The target was a bacterial CN hydrolase domain-containing protein, or possibly one domain of it: MKGLNVSYTSFSIAAPGRAYDGVTVGSDKWNELLGQQMAILEAAGAEQIVSGYAAAIGKFVNVNKYDSVEKSETVIAQLAASQLIEVEASGPFIEFERWFELIG

The starting binder was a nanobody of 123 residues: ELQLVESGGGLVQAGGSLTVSCAASGFTFSSYAMGWSRQAPGKERELVAMILTSGTTNYADTVEGRFTISRDNAKNTLYLQMNSLKPEDTAMYYCVAMDLSPGWFGPGAYFYWGQGTQVTVSG

Backbone model:
């Protein structure tokens, strides 16, 4: 069998969704919601590259690696449908080796 | 199998002091941020003290100046020294290990709790 293509890396900007409204950090509900996020990401085989708060733009950002673009799309759709996130932007993160190929 | 076992709770008079401790196993203790949460009857669990892997501490306003969190990484043990206790401090106290690595879409810390140790402040 031929090998699959290399992985897909996504860059996402998202905020906590409405499921977090009124939820205290460190409460039982907080853990439940975060556990749901973790389960969705684990089922898709997501590899976290970086996650954090980008202070210059006031947004949470995530760079995750997946075996396919469809896995990334599934994660975003499931998290949004569960009201765990509000997605502002999501798309490919293009590493410089690939970027040079594109401009060549 | 992460395990957190709290001990040292009991009955104490208002104004008194008590130290609770937590024996941790099943993970690399020194790599986790640790903390103490408490839950009073009819209330939500709240984080009252936190100690990062760096040793930096943070406290809820309601306990700052009265409670001191510390850790002994060689013994895999977390401590909470509670002074000037008030009836409002009555709660089940839970040792907390915080997994900051899941870091998903928004601020993320997954909290693992032990079974708790009861602290009752009469007065």
């Amino acid at each position: 069998m031929k090998g699959l293509n290399v992985s897909y890396t996504s860059f996402s900007i998202a905020a906590p969704g409405r499921a977090y409204d009124g939820v205290t950090v460190g409460s039982d509900k907080w853990n439940e919601l975060l556990g749901q996020q973790m389960a969705i990401l684990e089922a898709a085989g997501a590899e976290q590259i970086v996650s954090g708060y980008a202070a210059a733009i006031g947004k949470f950002v995530n760079v995750n690696k997946y075996d396919s673009v469809e896995k990334s799309e599934t994660v975003i759709a499931q998290l949004a449908a569960s009201q765990l996130i509000e997605v502002e932007a999501s798309g490919p993160f293009i590493e410089f080796e690939r970027w040079f190929e594109l401009i060549g | 199998e992460l395990q957190l076992v709290e001990s040292g709770g009991g009955l104490v008079q208002a104004g008194g002091s008590l130290t609770v401790s937590c024996a941790a196993s099943g993970f690399t203790f020194s790599s986790y941020a640790m903390g103490w949460s408490r839950q009073a009857p009819g209330k939500e669990r709240e984080l009252v003290a936190m100690i990062l892997t760096s040793g930096t501490t943070n406290y809820a306003d309601t306990v700052e100046g009265r409670f001191t969190i510390s850790r002994d990484n060689a013994k895999n043990t977390l401590y909470l020294q509670m002074n000037s206790l008030k009836p409002e401090d009555t709660a089940m106290y839970y040792c907390v290990a915080m997994d900051l690595s899941p870091g998903w879409f928004g601020p993320g810390a997954y909290f693992y709790w032990g079974q708790g140790t009861q602290v009752t402040v009469s007065g």

The site combined target helices, carrying W30, L34, M38 and L41, with strands carrying P16, Q48, F60 and N62. The binder met it mainly through CDR3, its third hypervariable loop. From the binder's framework, E44 hydrogen-bonded to target T24, R45 formed a salt bridge with target D28, and W113 lay against target D28 and N31.

Residues are numbered sequentially along each chain, without an antibody scheme. Each variant was compared with the reference, the best design up to that point. All structures and binding outcomes were computed, with no measurements behind them.

The swap P102A replaced a binder proline that rested on target M38 and made a backbone hydrogen bond to target Q48. Per the model, it probably lowered affinity. The variant could not be placed on the target with confidence. Proline restricts the backbone, and this version of the loop may have depended on that restraint.

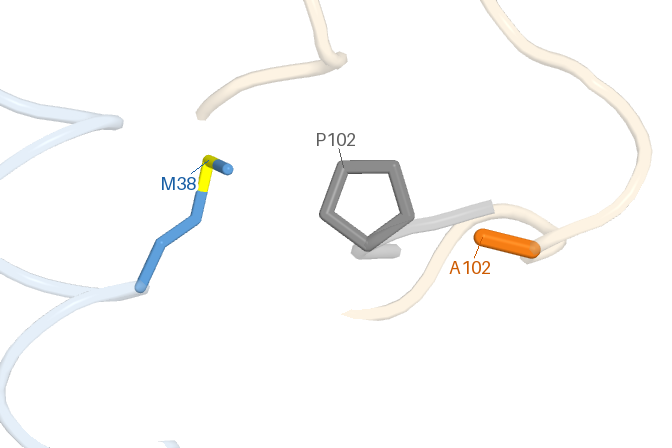
P102A laid onto the reference pose, with the old side chain gray, the new one orange and target M38 blue. In every panel, a dashed line is a polar contact in that particular model; the description keeps to bonds found in a majority of the models.

Y110S exchanged a binder tyrosine lying along target N31, L34, G35 and M38 for serine. With this swap, the binder was predicted to bind less tightly. No reliable pose emerged. Serine retains a hydroxyl but probably could not cover the helix face that the broad ring had spanned.

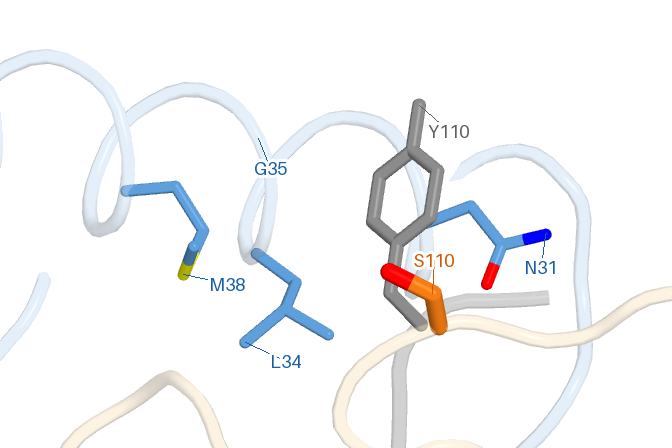
Y110S beside target N31, L34, G35 and M38.

W104H put histidine in place of the binder tryptophan that touched target L41 and N64. The modelled interaction lost strength against the reference, and its geometry was uncertain. The smaller, more polar ring plausibly offered too little hydrophobic surface to stand in for indole.

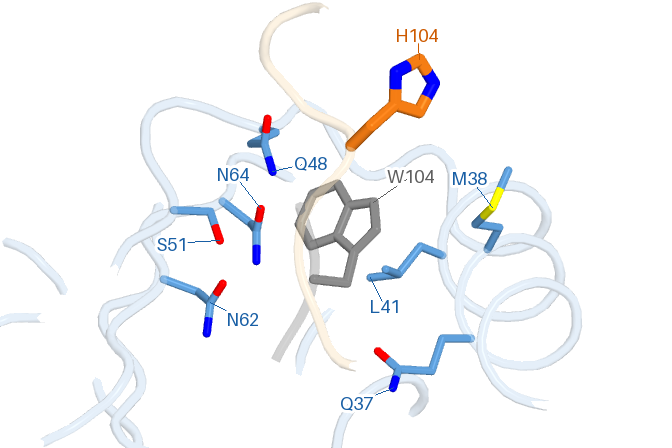
W104H laid onto the reference pose, among target M38, L41, Q48, N62 and N64.

Two swaps were made together, A109V and Y110V. Binder A109 had bonded through its backbone to target W30, while Y110 covered the target helix from N31 to M38. The predicted outcome was a decline in binding, with no dependable structure. Loss of the tyrosine ring may have contributed, as with Y110S, but the two effects could not be separated.

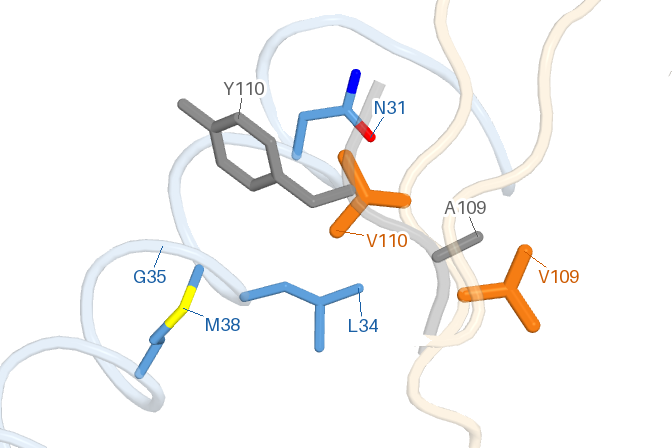
A109V and Y110V with target N31, L34, G35 and M38.

W104Y and A109N altered the binder's tryptophan against target L41 and N64 and its alanine bonded to target W30. According to the model, the pair probably reduced affinity. The new contacts could not be established. A smaller aromatic at 104, a polar amide at 109, or both could have been responsible.

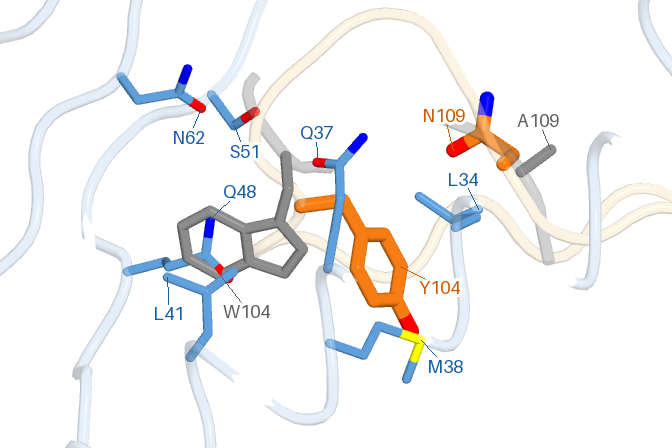
W104Y and A109N near target L34, M38, L41, Q48 and N62.

P102A was combined with A109M, changing the binder proline on target M38 and Q48 and the alanine at target W30. With both swaps, the binder appeared in the model to bind more tightly, and this variant became the reference. Binder A102 touched target L34 and M38, M109 kept the backbone bond to target W30, and binder S101 took over the backbone bond to target Q48. Since P102A alone had been unfavorable, methionine evidently made the difference in this pairing, perhaps by changing how the loop settled.

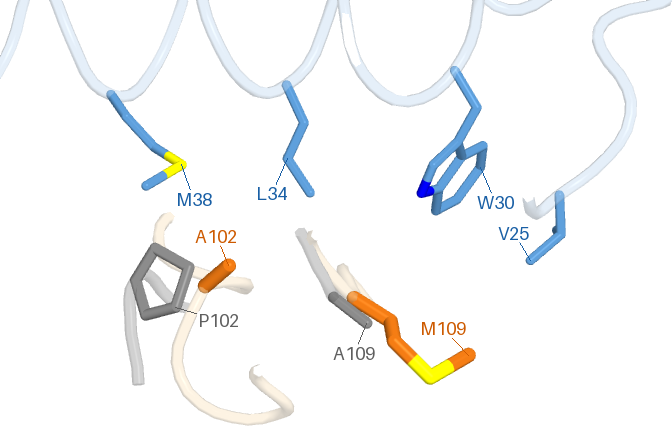
P102A and A109M with target V25, W30, L34 and M38.

M109P replaced the new methionine, whose backbone bonded to target W30. The computed interaction gained greatly in strength over the reference, and the proline was carried forward with A102. The bond to W30 persisted, binder G106 gained a backbone hydrogen bond to target Q37, and binder P107 gained contact with target P16 and Y20. Because the gains lay at neighboring positions, proline probably acted by holding the turn in a shape that suited the site.

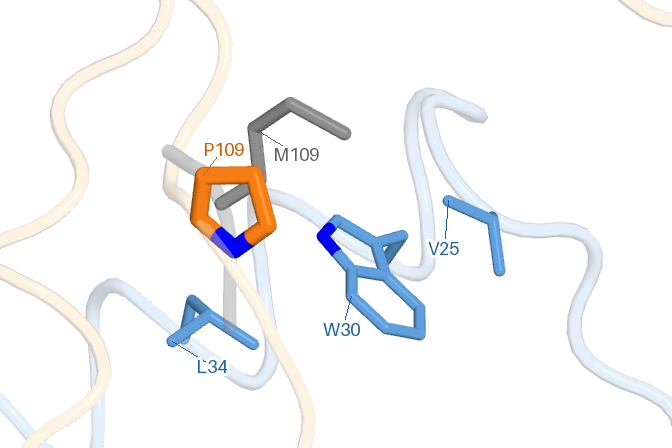
M109P beside target V25, W30 and L34.

The binder next received Y110G and F111M. Its Y110 had covered the target helix around L34, while F111 lay on target V25, G26 and W30 and made a backbone bond to target N31. The result was a steep decline in predicted binding, and no trustworthy pose was found. Removing adjacent rings probably cost much packing surface, and glycine may also have loosened the loop, though neither swap was tested alone.

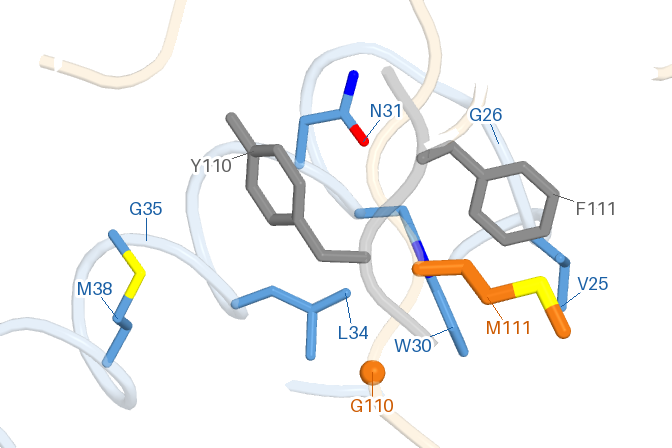
Y110G and F111M with target V25, G26, W30, N31, L34 and M38.

P107F and P109A changed both prolines of the binder's turn, the first nestled among target P16, Y20, W30 and F60, the second bonded to target W30. Per the model, they probably lowered affinity by a wide margin. F107 touched target A15, P16 and F60 but left Y20 and W30, while A109 kept its backbone bond. Binder F105 gained a backbone bond to target N62, but binder G106 lost its bond to target Q37. The turn had likely changed shape through either swap or both.

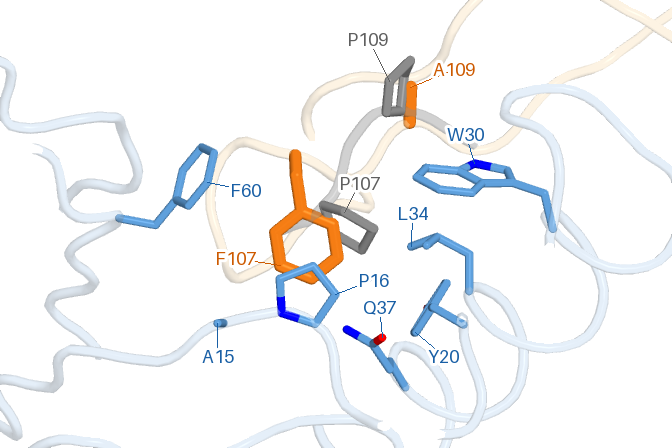
P107F and P109A among target A15, P16, Y20, W30, Q37 and F60.

F105V shortened a binder side chain that sat among target L41, N62, V75, I76, L79 and I85. With valine, the binder was expected to bind far less tightly. V105 reached only target L79 and I85, and the bond from binder G106 to target Q37 disappeared. Hydrophobic character alone seemed insufficient in a pocket with room for a phenyl ring.

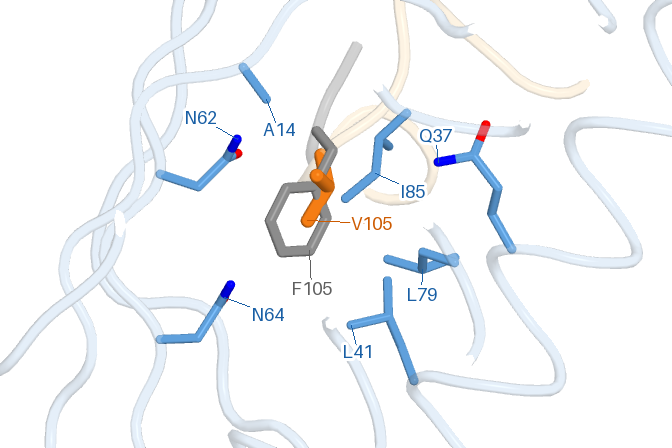
F105V with target Q37, L41, N62, L79 and I85.

P109V put valine where the binder's proline bonded to target W30. The modelled interaction lost much of its strength against the reference. That bond survived, and binder F105 gained contact with target A14. However, binder W104 and G106 lost their backbone bonds to target S51 and Q37, respectively, and binder P107 left target Y20. Valine is close to proline in size, which suggested that the ring's hold on the backbone mattered more than its bulk.

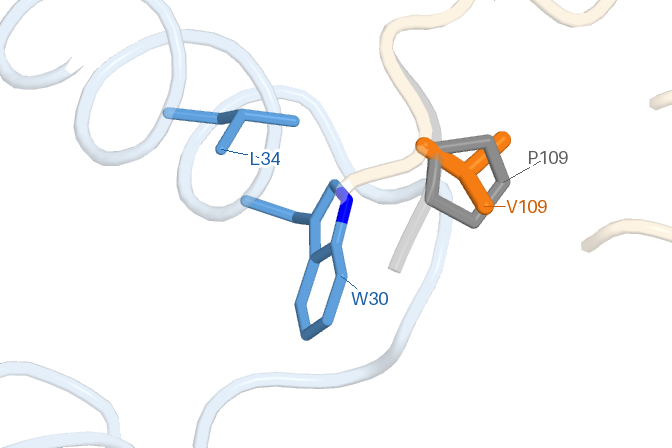
P109V beside target W30 and L34.

The swap S101N was made at the binder serine whose backbone bonded to target Q48. The predicted outcome was an improvement, and N101 joined A102 and P109 in the reference. The backbone bond remained, and framework E44 of the binder gained a hydrogen bond to target S27. Asparagine made no new contact itself, so the cause was unclear, although a small shift in the binder's seating was possible.

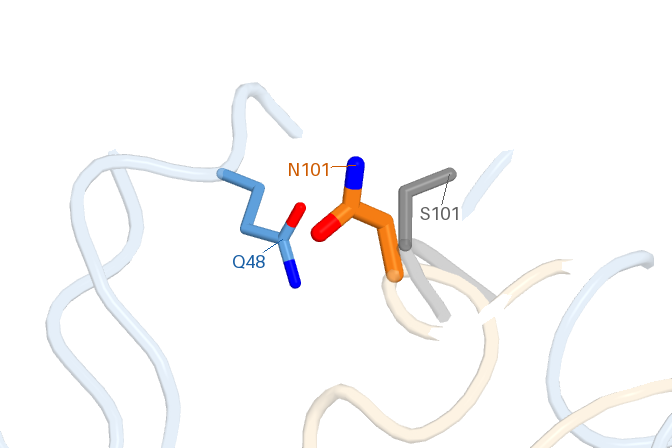
S101N next to target Q48.

D99E lengthened an acidic binder residue that only grazed target M38. In the model, it probably left affinity about the same, and the reference kept D99. E99 found no lasting partner. Binder W104 and F105 gained backbone bonds to target Q37, and F105 also packed against it, without evident net benefit. A charge-preserving swap at the margin of the site may simply have mattered little.

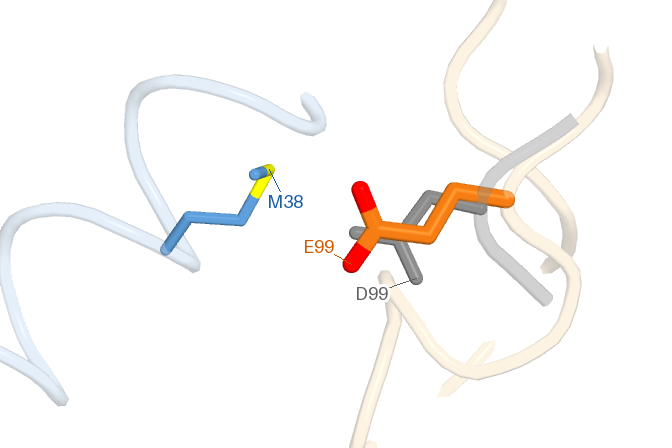
D99E near target M38.

G108I added a branched side chain at a binder glycine that lightly brushed target W30 and L34. With it, the binder was predicted to bind much less tightly. Isoleucine touched the same residues just as faintly, and binder E44 lost its bond to target S27. These contacts hardly explained so large a loss. Lying between two prolines, this position may have needed backbone angles that glycine adopts easily.

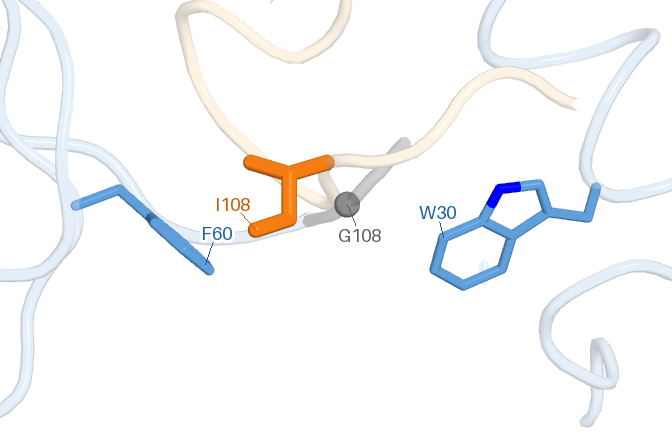
G108I with target W30 and F60.

M98Y replaced a binder methionine that had no persistent contact with the target. The computed interaction was far weaker than that of the reference, and the binder's placement became uncertain. No direct contact accounted for this. Methionine may have supported the base of CDR3 in a way that a rigid, bulkier ring could not.

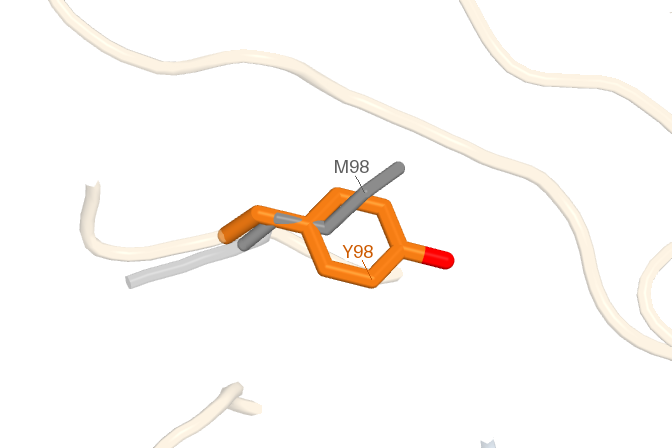
M98Y laid onto the reference pose, with no target residue close enough to be drawn.

G106L introduced leucine at the binder glycine whose backbone bonded to target Q37. The outcome was a large decline in predicted binding. L106 reached target A15, P16, Y20 and I85, while binder F105 and P109 picked up target A14 and V25, respectively. Yet the Q37 bond was gone, binder P107 lost target P16 and Y20, and binder E44 lost its bond to target S27. Leucine seemed to take over surface that its neighbor had already covered, disturbing the turn as it did so.

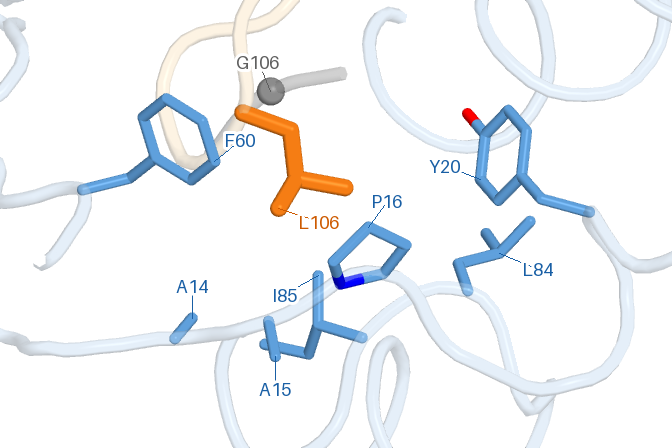
G106L among target A14, A15, P16, Y20 and I85.

P107I and F111Y changed the binder proline against target P16, Y20, W30 and F60 and the phenylalanine against target V25, G26 and W30. Per the model, the pair probably lowered affinity sharply. I107 no longer reached target F60, and Y111 lost target V25 while keeping the backbone bond to target N31. Binder F105 gained contact with target A14 and a bond to N62, but binder E44 left target S27 and binder W104 left target E47. A less constrained turn or an added hydroxyl near nonpolar surface could each have contributed.

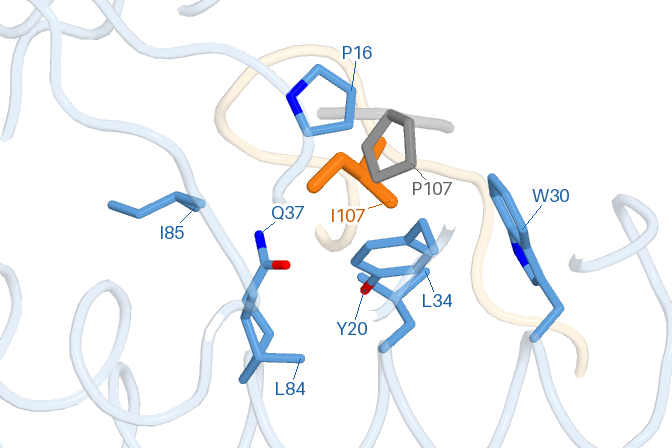
P107I with target P16, Y20, W30, L34 and Q37.

P107F was made on its own, at the binder proline touching target P16, Y20, W30 and F60. With this swap, the modelled binder appeared to bind less tightly. The ring lay against target A14, A15, P16, F60 and I85, away from Y20 and W30, and binder G106 lost its bond to target Q37. The added surface apparently did not repay the loss of proline's compact fit. The larger decline when P109A accompanied this swap was consistent with a separate role for P109, although the references differed at 101.

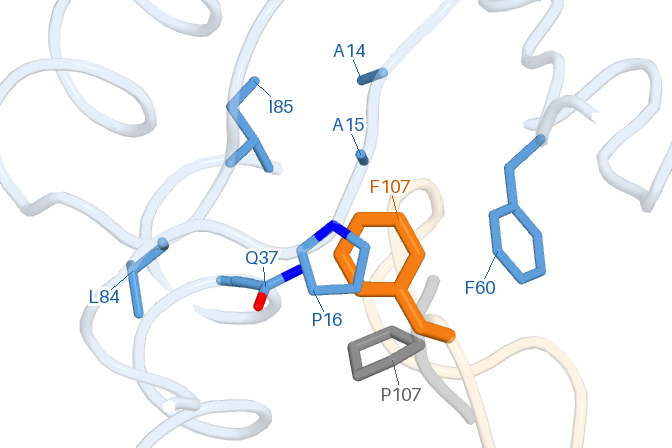
P107F among target A14, A15, P16, Q37, F60 and I85.

The best design overall carried S101N, P102A and A109P, had a confidently modelled interface, and was predicted to bind far better than the start: ELQLVESGGGLVQAGGSLTVSCAASGFTFSSYAMGWSRQAPGKERELVAMILTSGTTNYADTVEGRFTISRDNAKNTLYLQMNSLKPEDTAMYYCVAMDLNAGWFGPGPYFYWGQGTQVTVSG

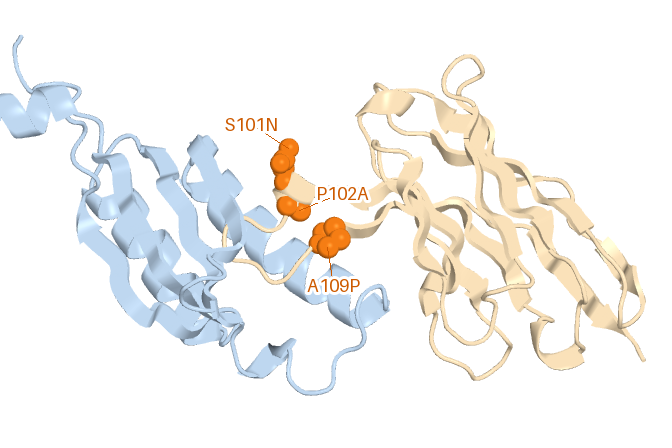
The whole final complex, with the target pale blue, the binder pale orange and the side chains that differ from the start as orange spheres.

Against this target, the predictions favored a CDR3 that presented large aromatic side chains on either side of a compact turn. Binder W104 lay against target L41, A46, E47, Q48 and N64, and F105 filled the largely hydrophobic pocket around target V75, I76, L79 and I85. Binder Y110 covered the target helix from N31 to M38, and F111 met target V25, G26 and W30. Smaller residues at 104, 105 and 110 each weakened predicted binding. The case for F111 was less direct, since it was changed only in pairs.

For the turn, the predictions favored G106, P107, G108 and P109, an arrangement that bonded the binder's backbone to target Q37 and W30 and seated P107 against target P16 and Y20. Proline at 109 gave the largest predicted gain. Asparagine was preferred to serine at 101, whereas alanine at 102 was accepted only once 109 had also changed. The binder's framework supplied polar partners, E44 for target T24 and S27 and R45 for target D28, though neither was varied. The swaps to avoid were those that shrank the aromatic anchors, put bulky side chains into the turn, removed its prolines or placed tyrosine at 98. Extra contacts were a poor guide to predicted affinity when they came at the expense of the loop's existing fit.